The target is the regulator of nucleoside diphosphate kinase from Phenylobacterium.

Target sequence: MTTDLPPIYATSEDYERLTALRDKLRPGPGARLLFDELARLQVAAPDVEPFARLGARVRYLNAQNQRIKTARLVMPKEETLHESSVTVTSPMGAALLGLQAGREFAWRDHGGSHRRVTVLEILD

Starting binder sequence: MEEFERKAKELIEILYKVENILDEAESIAESLLKDYAGKLSKEAYNEVLSGRVSIRIMQKATEWAIYYLWEAIKKARKQ

Computed backbone of the complex, before any changes:
């Protein structure tokens, strides 16, 4: 399925970390999506509006259940189970990576169902 | 093997419902931790935190279960 994809950004430092992760990425629920998203990731110019960088708190709308959640986007090694975080290797984390506020991203999940997320706000 | 796929999809549908319920539970747990951090004893707060960790574990397990069941369906189709 071909759609207009929103641009996704990373800081130069995050780009290096994410490239290293991609090289050793293991199979899992969000792995294929993350692999595809990393192929189109751009290093942000200094004046690019805020985006879902590593460490950012992201407020988002999950179209599947219409629930608004806030989570910190993290590398797998940084995930803790006693705070609100999503790892970039999860389906939702991969979908959020690099998006700016106001952007909507749609993808097919592992079973072929359509999923959609909207970034409402980048906090921090 | 069409019976296998039908039953596997039935299980996946149940797991999607579990996933949605756990998402709501996690949201409520987060609200409890946020809204009552200064209002609960340290001991009570730590019990809520442990419950939230348990919910997060169930969420991760559910996500992987769905993934593995779809993988099983895909492999069965190729046989």
């Amino acid at each position: 399925m071909t759609t207009d994809l929103p641009p996704i950004y990373a800081t130069s430092e995050d780009y290096e970390r994410l490239t290293a992760l991609r090289d050793k990425l293991r199979p899992g629920p969000g792995a294929r999506l993350l692999f595809d998203e990393l192929a189109r990731l751009q290093v942000a110019a200094p004046d690019v509006e805020p985006f879902a960088r590593l460490g950012a708190r992201v407020r988002y709308l999950n179209a599947q259940n219409q629930r608004i959640k806030t989570a910190r986007l993290v590398m797998p090694k940084e995930e803790t189970l006693h705070e609100s975080s999503v790892t970039v290797t999860s389906p939702m984390g991969a979908a959020l990576l690099g998006l700016q506020a106001g952007r909507e991203f749609a993808w097919r999940d592992h079973g072929g169902s359509h999923r959609r997320v909207t970034v409402l706000e980048i906090l921090d | 093997m069409e019976e296998f796929e039908r039953k596997a999809k039935e299980l996946i549908e149940i797991l999607y419902k579990v996933e949605n319920i756990l998402d709501e539970a996690e949201s409520i747990a987060e609200s409890l931790l946020k809204d009552y951090a200064g209002k609960l004893s340290k001991e009570a707060y730590n019990e809520v935190l442990s419950g939230r960790v348990s919910i997060r574990i169930m969420q991760k397990a559910t996500e992987w279960a769905i993934y593995y069941l779809w993988e099983a369906i895909k492999k069965a189709r190729k046989q």

All structures and binding changes here are computational predictions, not measurements.

Trial 1 puts alanine in place of Asp23, aspartate in place of Glu30 and threonine in place of Arg56 in the starting binder, the first baseline. Computed binding goes down. Ala23 rests against target Arg67 but loses the salt bridges to it and to target Lys69, while Asp30 gives up only a faint contact. The short Thr56 loses arginine's salt bridge to target Glu79 and its hydrogen bond to the backbone of target Ser85. Either lost charge could be responsible, and the baseline stays.

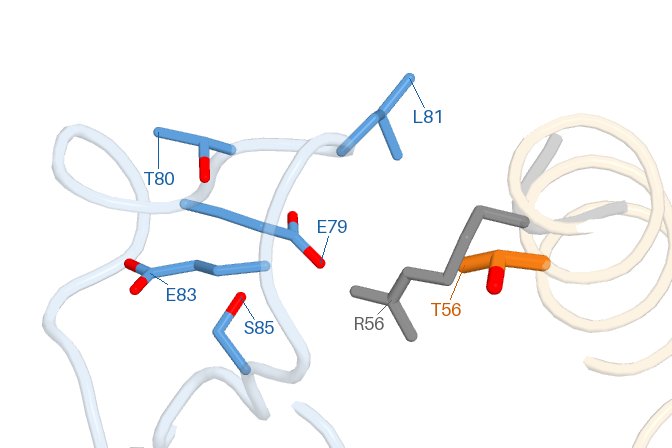
Threonine in place of binder Arg56, near target Glu79, Leu81 and Ser85, with the old side chain gray, the new one orange and target residues blue. In every panel, a dashed line is a polar contact in that particular model; the discussion ignores those that don't recur across predictions.

In trial 2, the binder takes aspartate in place of both Ser27 and Leu49, and computed binding goes up. On the first helix, Ser27 offers a hydrogen bond to target Lys69, whereas Asp27 forms salt bridges with target Arg67 and Lys69. On the second, Asp49 only grazes target His82, which the leucine packs against. Matching an acid to the basic pair is the likelier source of the gain, though neither swap is tested alone. Both enter the baseline.

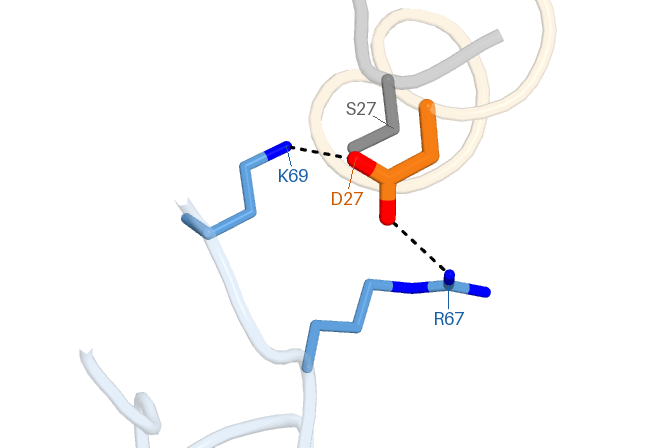
Aspartate in place of binder Ser27, beside target Arg67 and Lys69.

Trial 3 combines leucine in place of Asn20, glutamine in place of Asp23 and serine in place of Glu63. The set is predicted to be strongly deleterious. The binder can no longer be placed reliably, so its new contacts are unknown. In the baseline, which stands, Asp23 pairs with target Lys69 and Glu63 lies against target Pro29 and Pro91, so the swaps may weaken the hold of both helices at once.

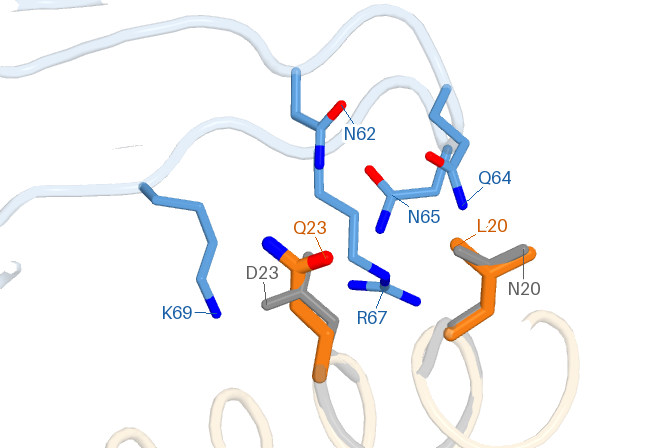
Glutamine in place of binder Asp23 and leucine in place of Asn20, overlaid on the baseline pose near target Asn65, Arg67 and Lys69.

Aspartate in place of binder Asn20, trial 4, is predicted to be neutral. The asparagine only brushes target Gln64 and Asn65, while the aspartate sits against Asn65 and hydrogen-bonds to it. The new bond may merely repay the cost of drawing a charged group away from water. The swap is not kept.

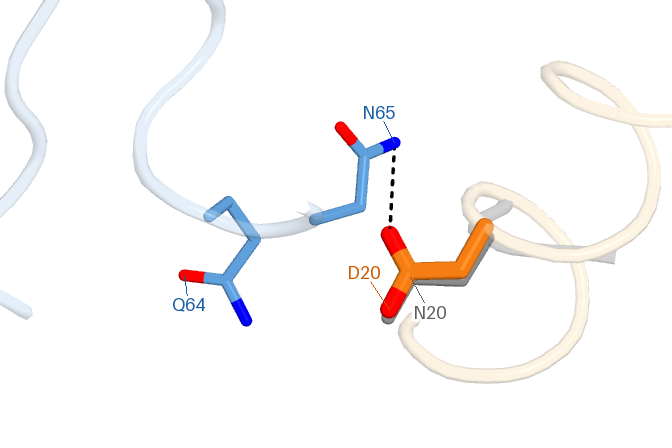
Aspartate in place of binder Asn20, with target Gln64 and Asn65.

Trial 5 tests aspartate in place of Tyr67 on the binder's second helix. Computed binding goes down sharply. The tyrosine lies across target Gly28, Pro29 and His110, spanning two loops, and the variant yields no trustworthy arrangement of the complex. A small, charged side chain probably cannot replace the broad face that a ring offers to glycine, proline and histidine. Tyr67 stays.

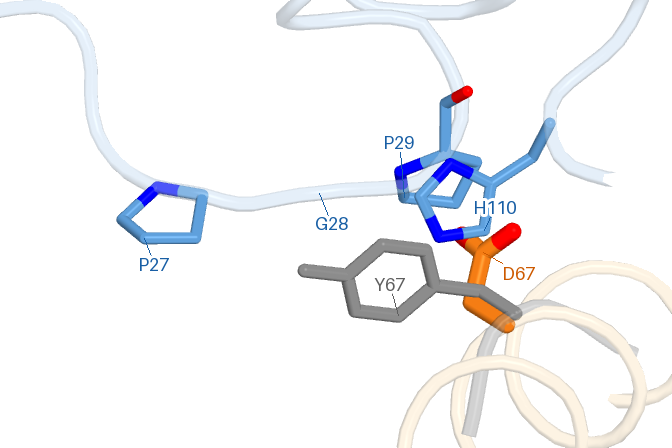
Aspartate in place of binder Tyr67, overlaid on the baseline pose near target Gly28, Pro29 and His110.

With glutamine in place of binder Asp23 as the only swap in trial 6, computed binding goes down. The aspartate hydrogen-bonds to target Asn65 and holds target Lys69 through a salt bridge and a backbone hydrogen bond. Glutamine, longer and uncharged, makes only glancing contact there. Binder Glu30 picks up a salt bridge to that lysine, apparently without making up the loss, and the baseline keeps Asp23.

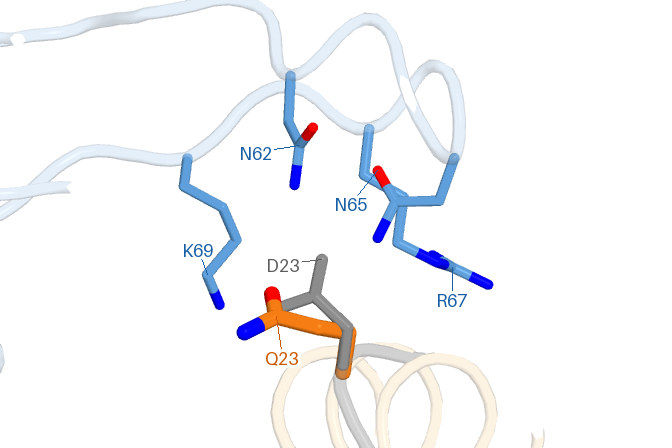
Glutamine in place of binder Asp23, near target Asn65, Arg67 and Lys69.

Trial 7 puts histidine in place of binder Arg52, and computed binding is essentially unchanged. A hydrogen bond to the backbone of target His82 gives way to packing against target Glu83, while other polar contacts are both gained and lost. The exchange looks roughly even, and Arg52 remains in the baseline.

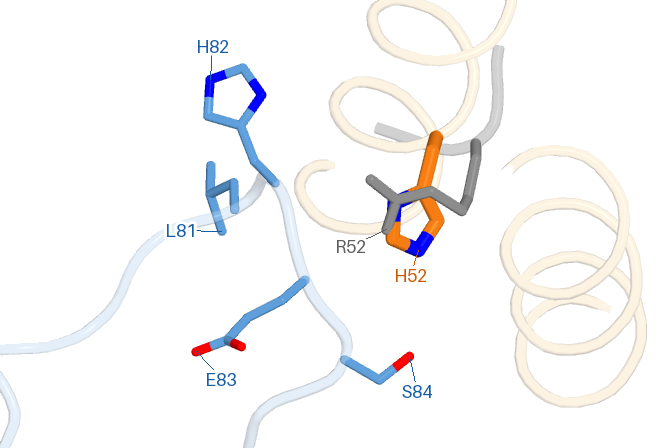
Histidine in place of binder Arg52, beside target residues Leu81 to Ser84.

Lysine in place of binder Glu26, in trial 8, is predicted to be deleterious. The glutamate forms a salt bridge with target Lys69, and the swap sets a positive charge next to that same residue. A new hydrogen bond from Lys26 to target Ser84 seems too little to offset turning attraction into repulsion. The swap is dropped.

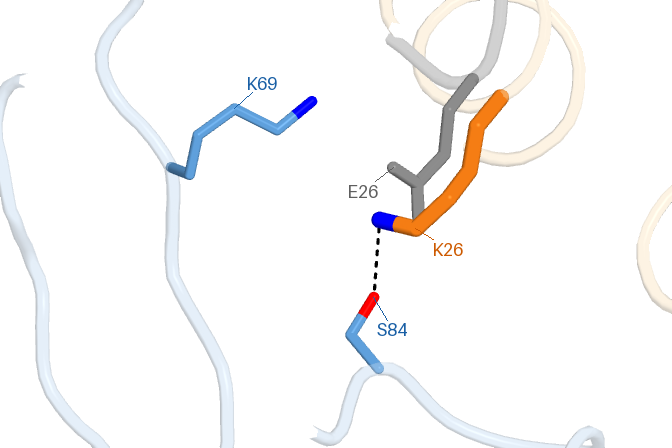
Lysine in place of binder Glu26, with target Lys69 and Ser84.

Trial 9 brings leucine in place of Glu19 and phenylalanine in place of Glu24 to the binder's first helix. Computed binding goes down. Position 19 has no stable contact with the target either way. Phe24 still lies against target Arg67 but cannot form the glutamate's salt bridge. Removing two acids from a helix that faces basic residues may be the cost, though their shares cannot be separated. Neither swap is kept.

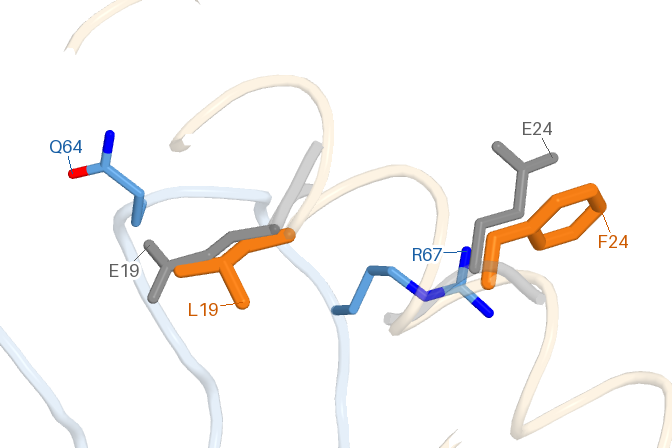
Phenylalanine in place of binder Glu24 and leucine in place of Glu19, near target Gln64 and Arg67.

In trial 10, tyrosine in place of Lys74, near the end of the binder's second helix, is predicted to be beneficial. The lysine hydrogen-bonds to both the backbone and the side chain of target His110. Tyrosine retains the backbone bond and adds packing against the histidine. That ring contact plausibly explains the gain, which comes even though binder Tyr16 loses a hydrogen bond to target Asp109. Tyr74 joins the baseline.

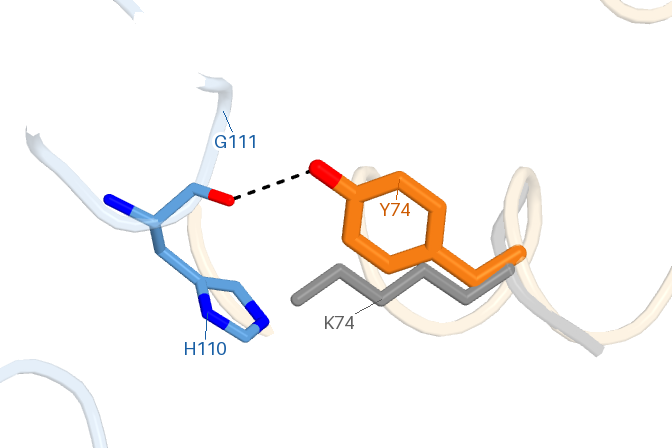
Tyrosine in place of binder Lys74, beside target His110 and Gly111.

Trial 11 gives the binder threonine in place of Asp23, leucine in place of Glu24 and arginine in place of Glu71. Computed binding goes down steeply. No dependable pose emerges, leaving only the old contacts to interpret: Asp23 engages target Asn65, Arg67 and Lys69, Glu24 leans on target Arg67, and Glu71 hydrogen-bonds to target His110. Losing Asp23 probably contributes, given trial 6, but three acids vanish together. The baseline is unchanged.

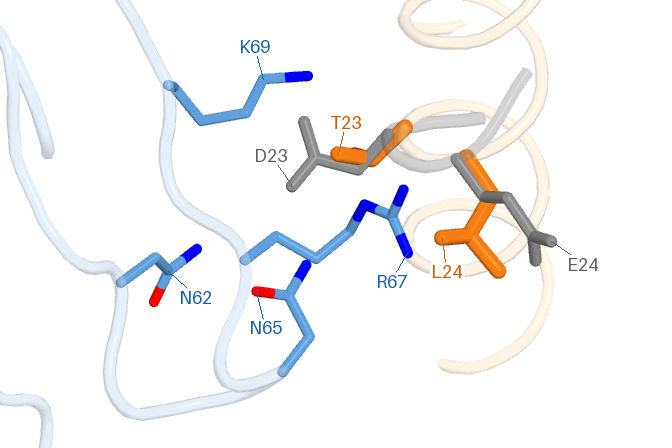
Threonine in place of binder Asp23 and leucine in place of Glu24, overlaid on the baseline pose near target Asn65, Arg67 and Lys69.

Trial 12 has tyrosine in place of both Glu47 and Arg52, with asparagine in place of Ser54, all on the binder's second helix. Computed binding goes up. Where Arg52 only bonds to the backbone of target His82, Tyr52 lies along target Leu81, His82 and Glu83 and hydrogen-bonds to the backbone of target Glu83 and Ser84. A ring tipped with a hydroxyl seems well suited to this loop. Binder positions 47 and 54 make no lasting target contact before or after, so Tyr52 is the likely contributor, although it is not isolated. All three swaps carry forward.

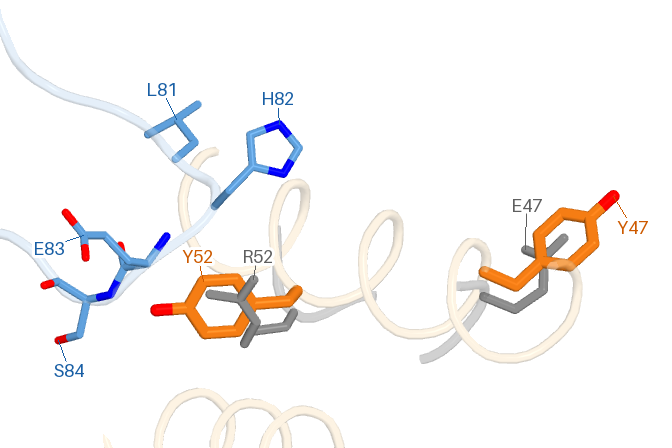
Tyrosine in place of binder Arg52 and Glu47, with target residues Leu81 to Ser84.

For trial 13, aspartate in place of binder Glu63 is predicted to be deleterious. Glutamate touches both Pro29 and Pro91 of the target, while aspartate, one carbon shorter, reaches only Pro29. Since the charge is the same, reach appears to be what matters here. The baseline retains Glu63.

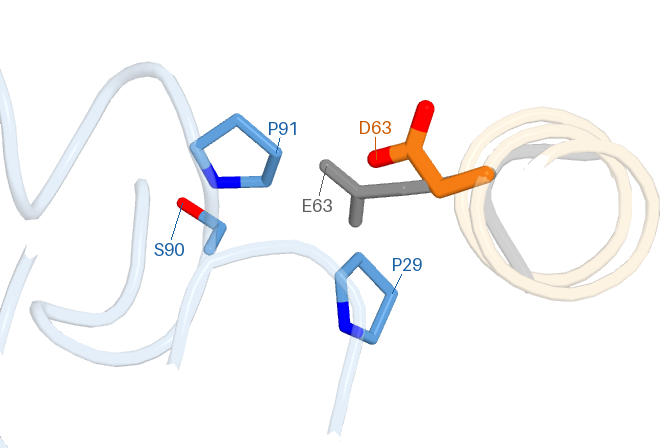
Aspartate in place of binder Glu63, near target Pro29, Ser90 and Pro91.

Arginine in place of binder Glu24, trial 14, leaves computed binding about level. Both side chains rest against target Arg67. The arginine brings like charges together, but binder Asp23 gains a salt bridge to Arg67, which may compensate. Charge thus seems less critical at binder position 24 than at 26. The swap is not adopted.

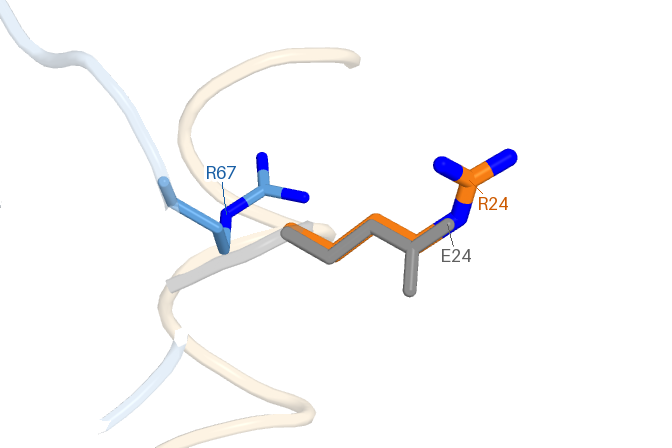
Arginine in place of binder Glu24, beside target Arg67.

Trial 15 puts phenylalanine in place of Arg56, arginine in place of Lys60 and asparagine in place of Trp64. Together they are predicted to be severely deleterious. In the baseline, binder Arg56 and Lys60 both form salt bridges with target Glu79, which Phe56 and Arg60 hardly reach. Binder Trp64 covers target Gly28 and Pro29, whereas Asn64 only skims the proline. Charge pairing and packing fade together, so no single swap can be blamed, and none is kept.

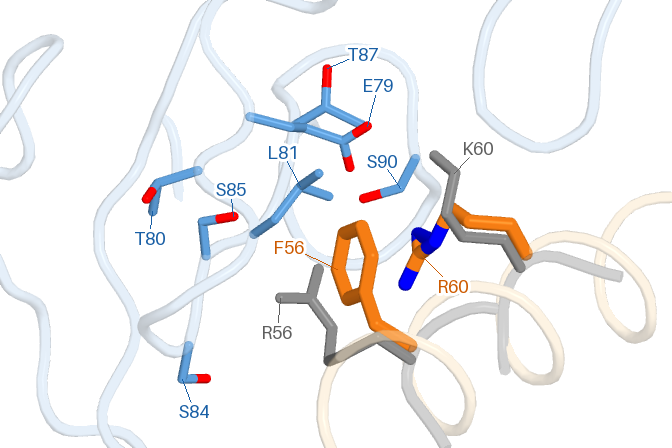
Phenylalanine in place of binder Arg56 and arginine in place of Lys60, near target Glu79, Leu81 and Ser85.

In trial 16, the binder carries leucine in place of Tyr16, tryptophan in place of Arg56 and aspartate in place of Glu63. Computed binding goes down a long way. Trp56 packs along the target loop around Leu81, but lacks arginine's salt bridge to target Glu79 and its hydrogen bonds to the backbone of target Thr80, Glu83 and Ser85. Binder Tyr52 also loses packing, and Asp63 again misses target Pro91, while binder position 16 remains marginal. Bulk seems a poor substitute for the polar network, and the baseline holds.

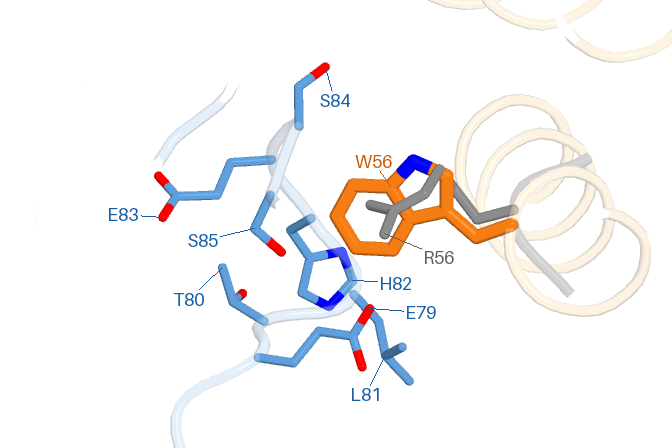
Tryptophan in place of binder Arg56, with target residues Glu79 to Ser85.

Trial 17 pairs asparagine in place of binder Glu24 with threonine in place of Glu63, and is predicted to be deleterious. Asn24 stays against target Arg67 and adds a hydrogen bond to it. Binder Thr63 keeps target Pro29 but loses Pro91, just as aspartate does, which again suggests too short a side chain. Both swaps are set aside.

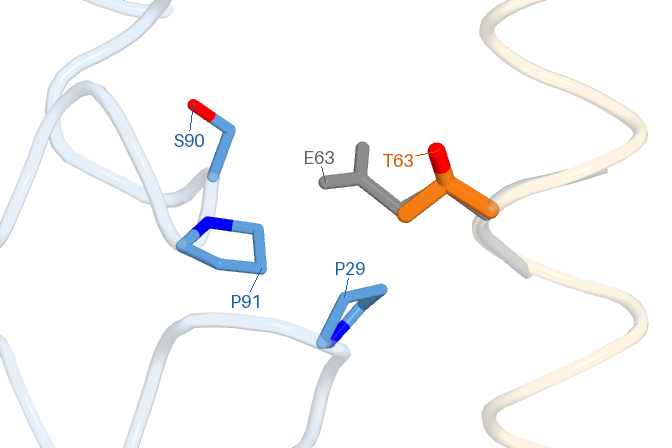
Threonine in place of binder Glu63, near target Pro29, Ser90 and Pro91.

Trial 18 restores three starting residues: serine in place of Asp27, leucine in place of Asp49 and arginine in place of Tyr52. Computed binding goes down. Ser27 trades the salt bridges with target Arg67 and Lys69 for a hydrogen bond to the lysine. Binder Leu49 loses the hydrogen bond that Asp49 makes to target His82 in this baseline, and Arg52 replaces the tyrosine's broad loop contact with a bond to that histidine's backbone. The result agrees with trials 2 and 12 without separating the swaps, and the baseline stands.

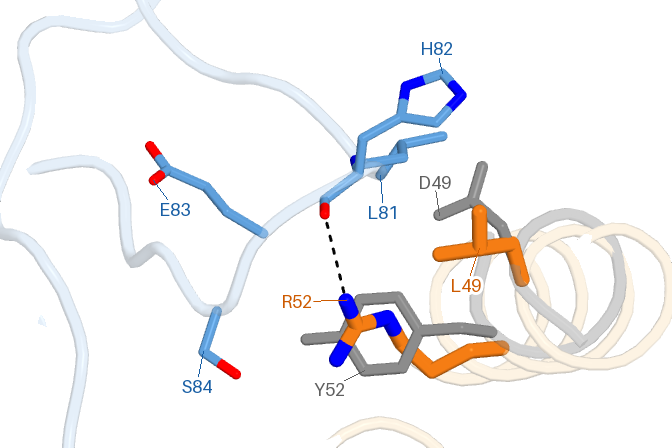
Arginine in place of binder Tyr52 and leucine in place of Asp49, beside target residues Leu81 to Ser84.

With leucine in place of binder Tyr16 and isoleucine in place of Arg56, trial 19 is predicted to be strongly deleterious. Position 16 scarcely meets the target in either form. Ile56 keeps the packing against target Leu81, but its side chain can form neither the salt bridge nor the hydrogen bonds, and neighboring binder Tyr52 loses part of its hold on the loop. Arginine's loss is the probable cause, and the swaps are not kept.

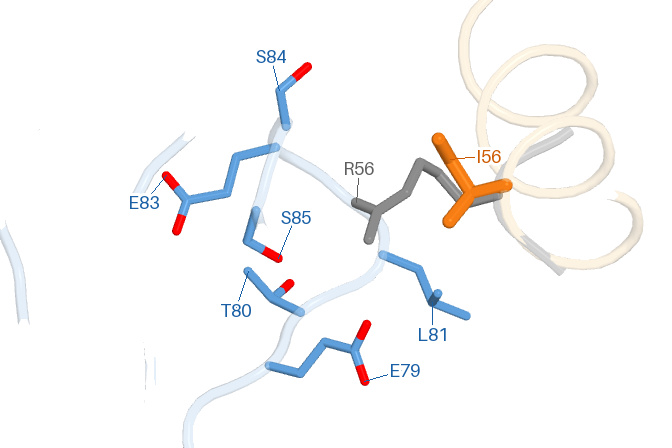
Isoleucine in place of binder Arg56, near target Glu79, Leu81 and Ser85.

The best design is the baseline from trial 12, with computed binding far above that of the start and a confidently predicted interface. It carries Asp27, Tyr47, Asp49, Tyr52, Asn54 and Tyr74 as its changed residues.

Final binder sequence: MEEFERKAKELIEILYKVENILDEAEDIAESLLKDYAGKLSKEAYNYVDSGYVNIRIMQKATEWAIYYLWEAIYKARKQ

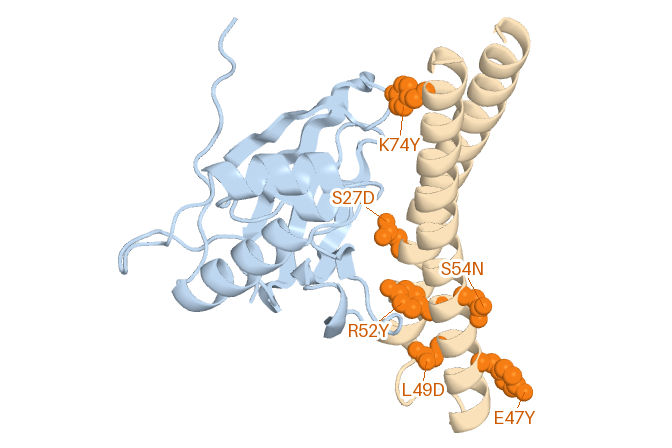
The final complex, with the target pale blue, the binder pale orange and side chains that differ from the start as orange spheres.

On the binder's first helix, the predictions favor acids at positions 23, 26 and 27, facing the target strand that bears Arg67 and Lys69. Removing the charge at binder position 23 or reversing it at 26 lowers computed binding. Positions 20 and 24 appear more forgiving, accepting aspartate and arginine respectively.

On the second helix, they favor Arg56 and Lys60 opposite target Glu79, with the arginine also bonding to the nearby target backbone. Binder Tyr52 adds packing and hydrogen bonds along the same loop, while Val53 and Ile57, never varied, cover target Leu81. Further along, binder position 63 appears to need glutamate's reach to span target Pro29 and Pro91. The binder's aromatic Trp64, Tyr67, Trp70 and Tyr74 line the target loops around Pro29 and His110, with single swaps supporting the two tyrosines.

The predictions argue against shortening binder Glu63, putting a small acid in place of Tyr67, or trading Arg56 for an uncharged side chain, though that arginine is only ever changed alongside other residues. They favor adding matched charges and ring contacts while leaving the central polar network intact.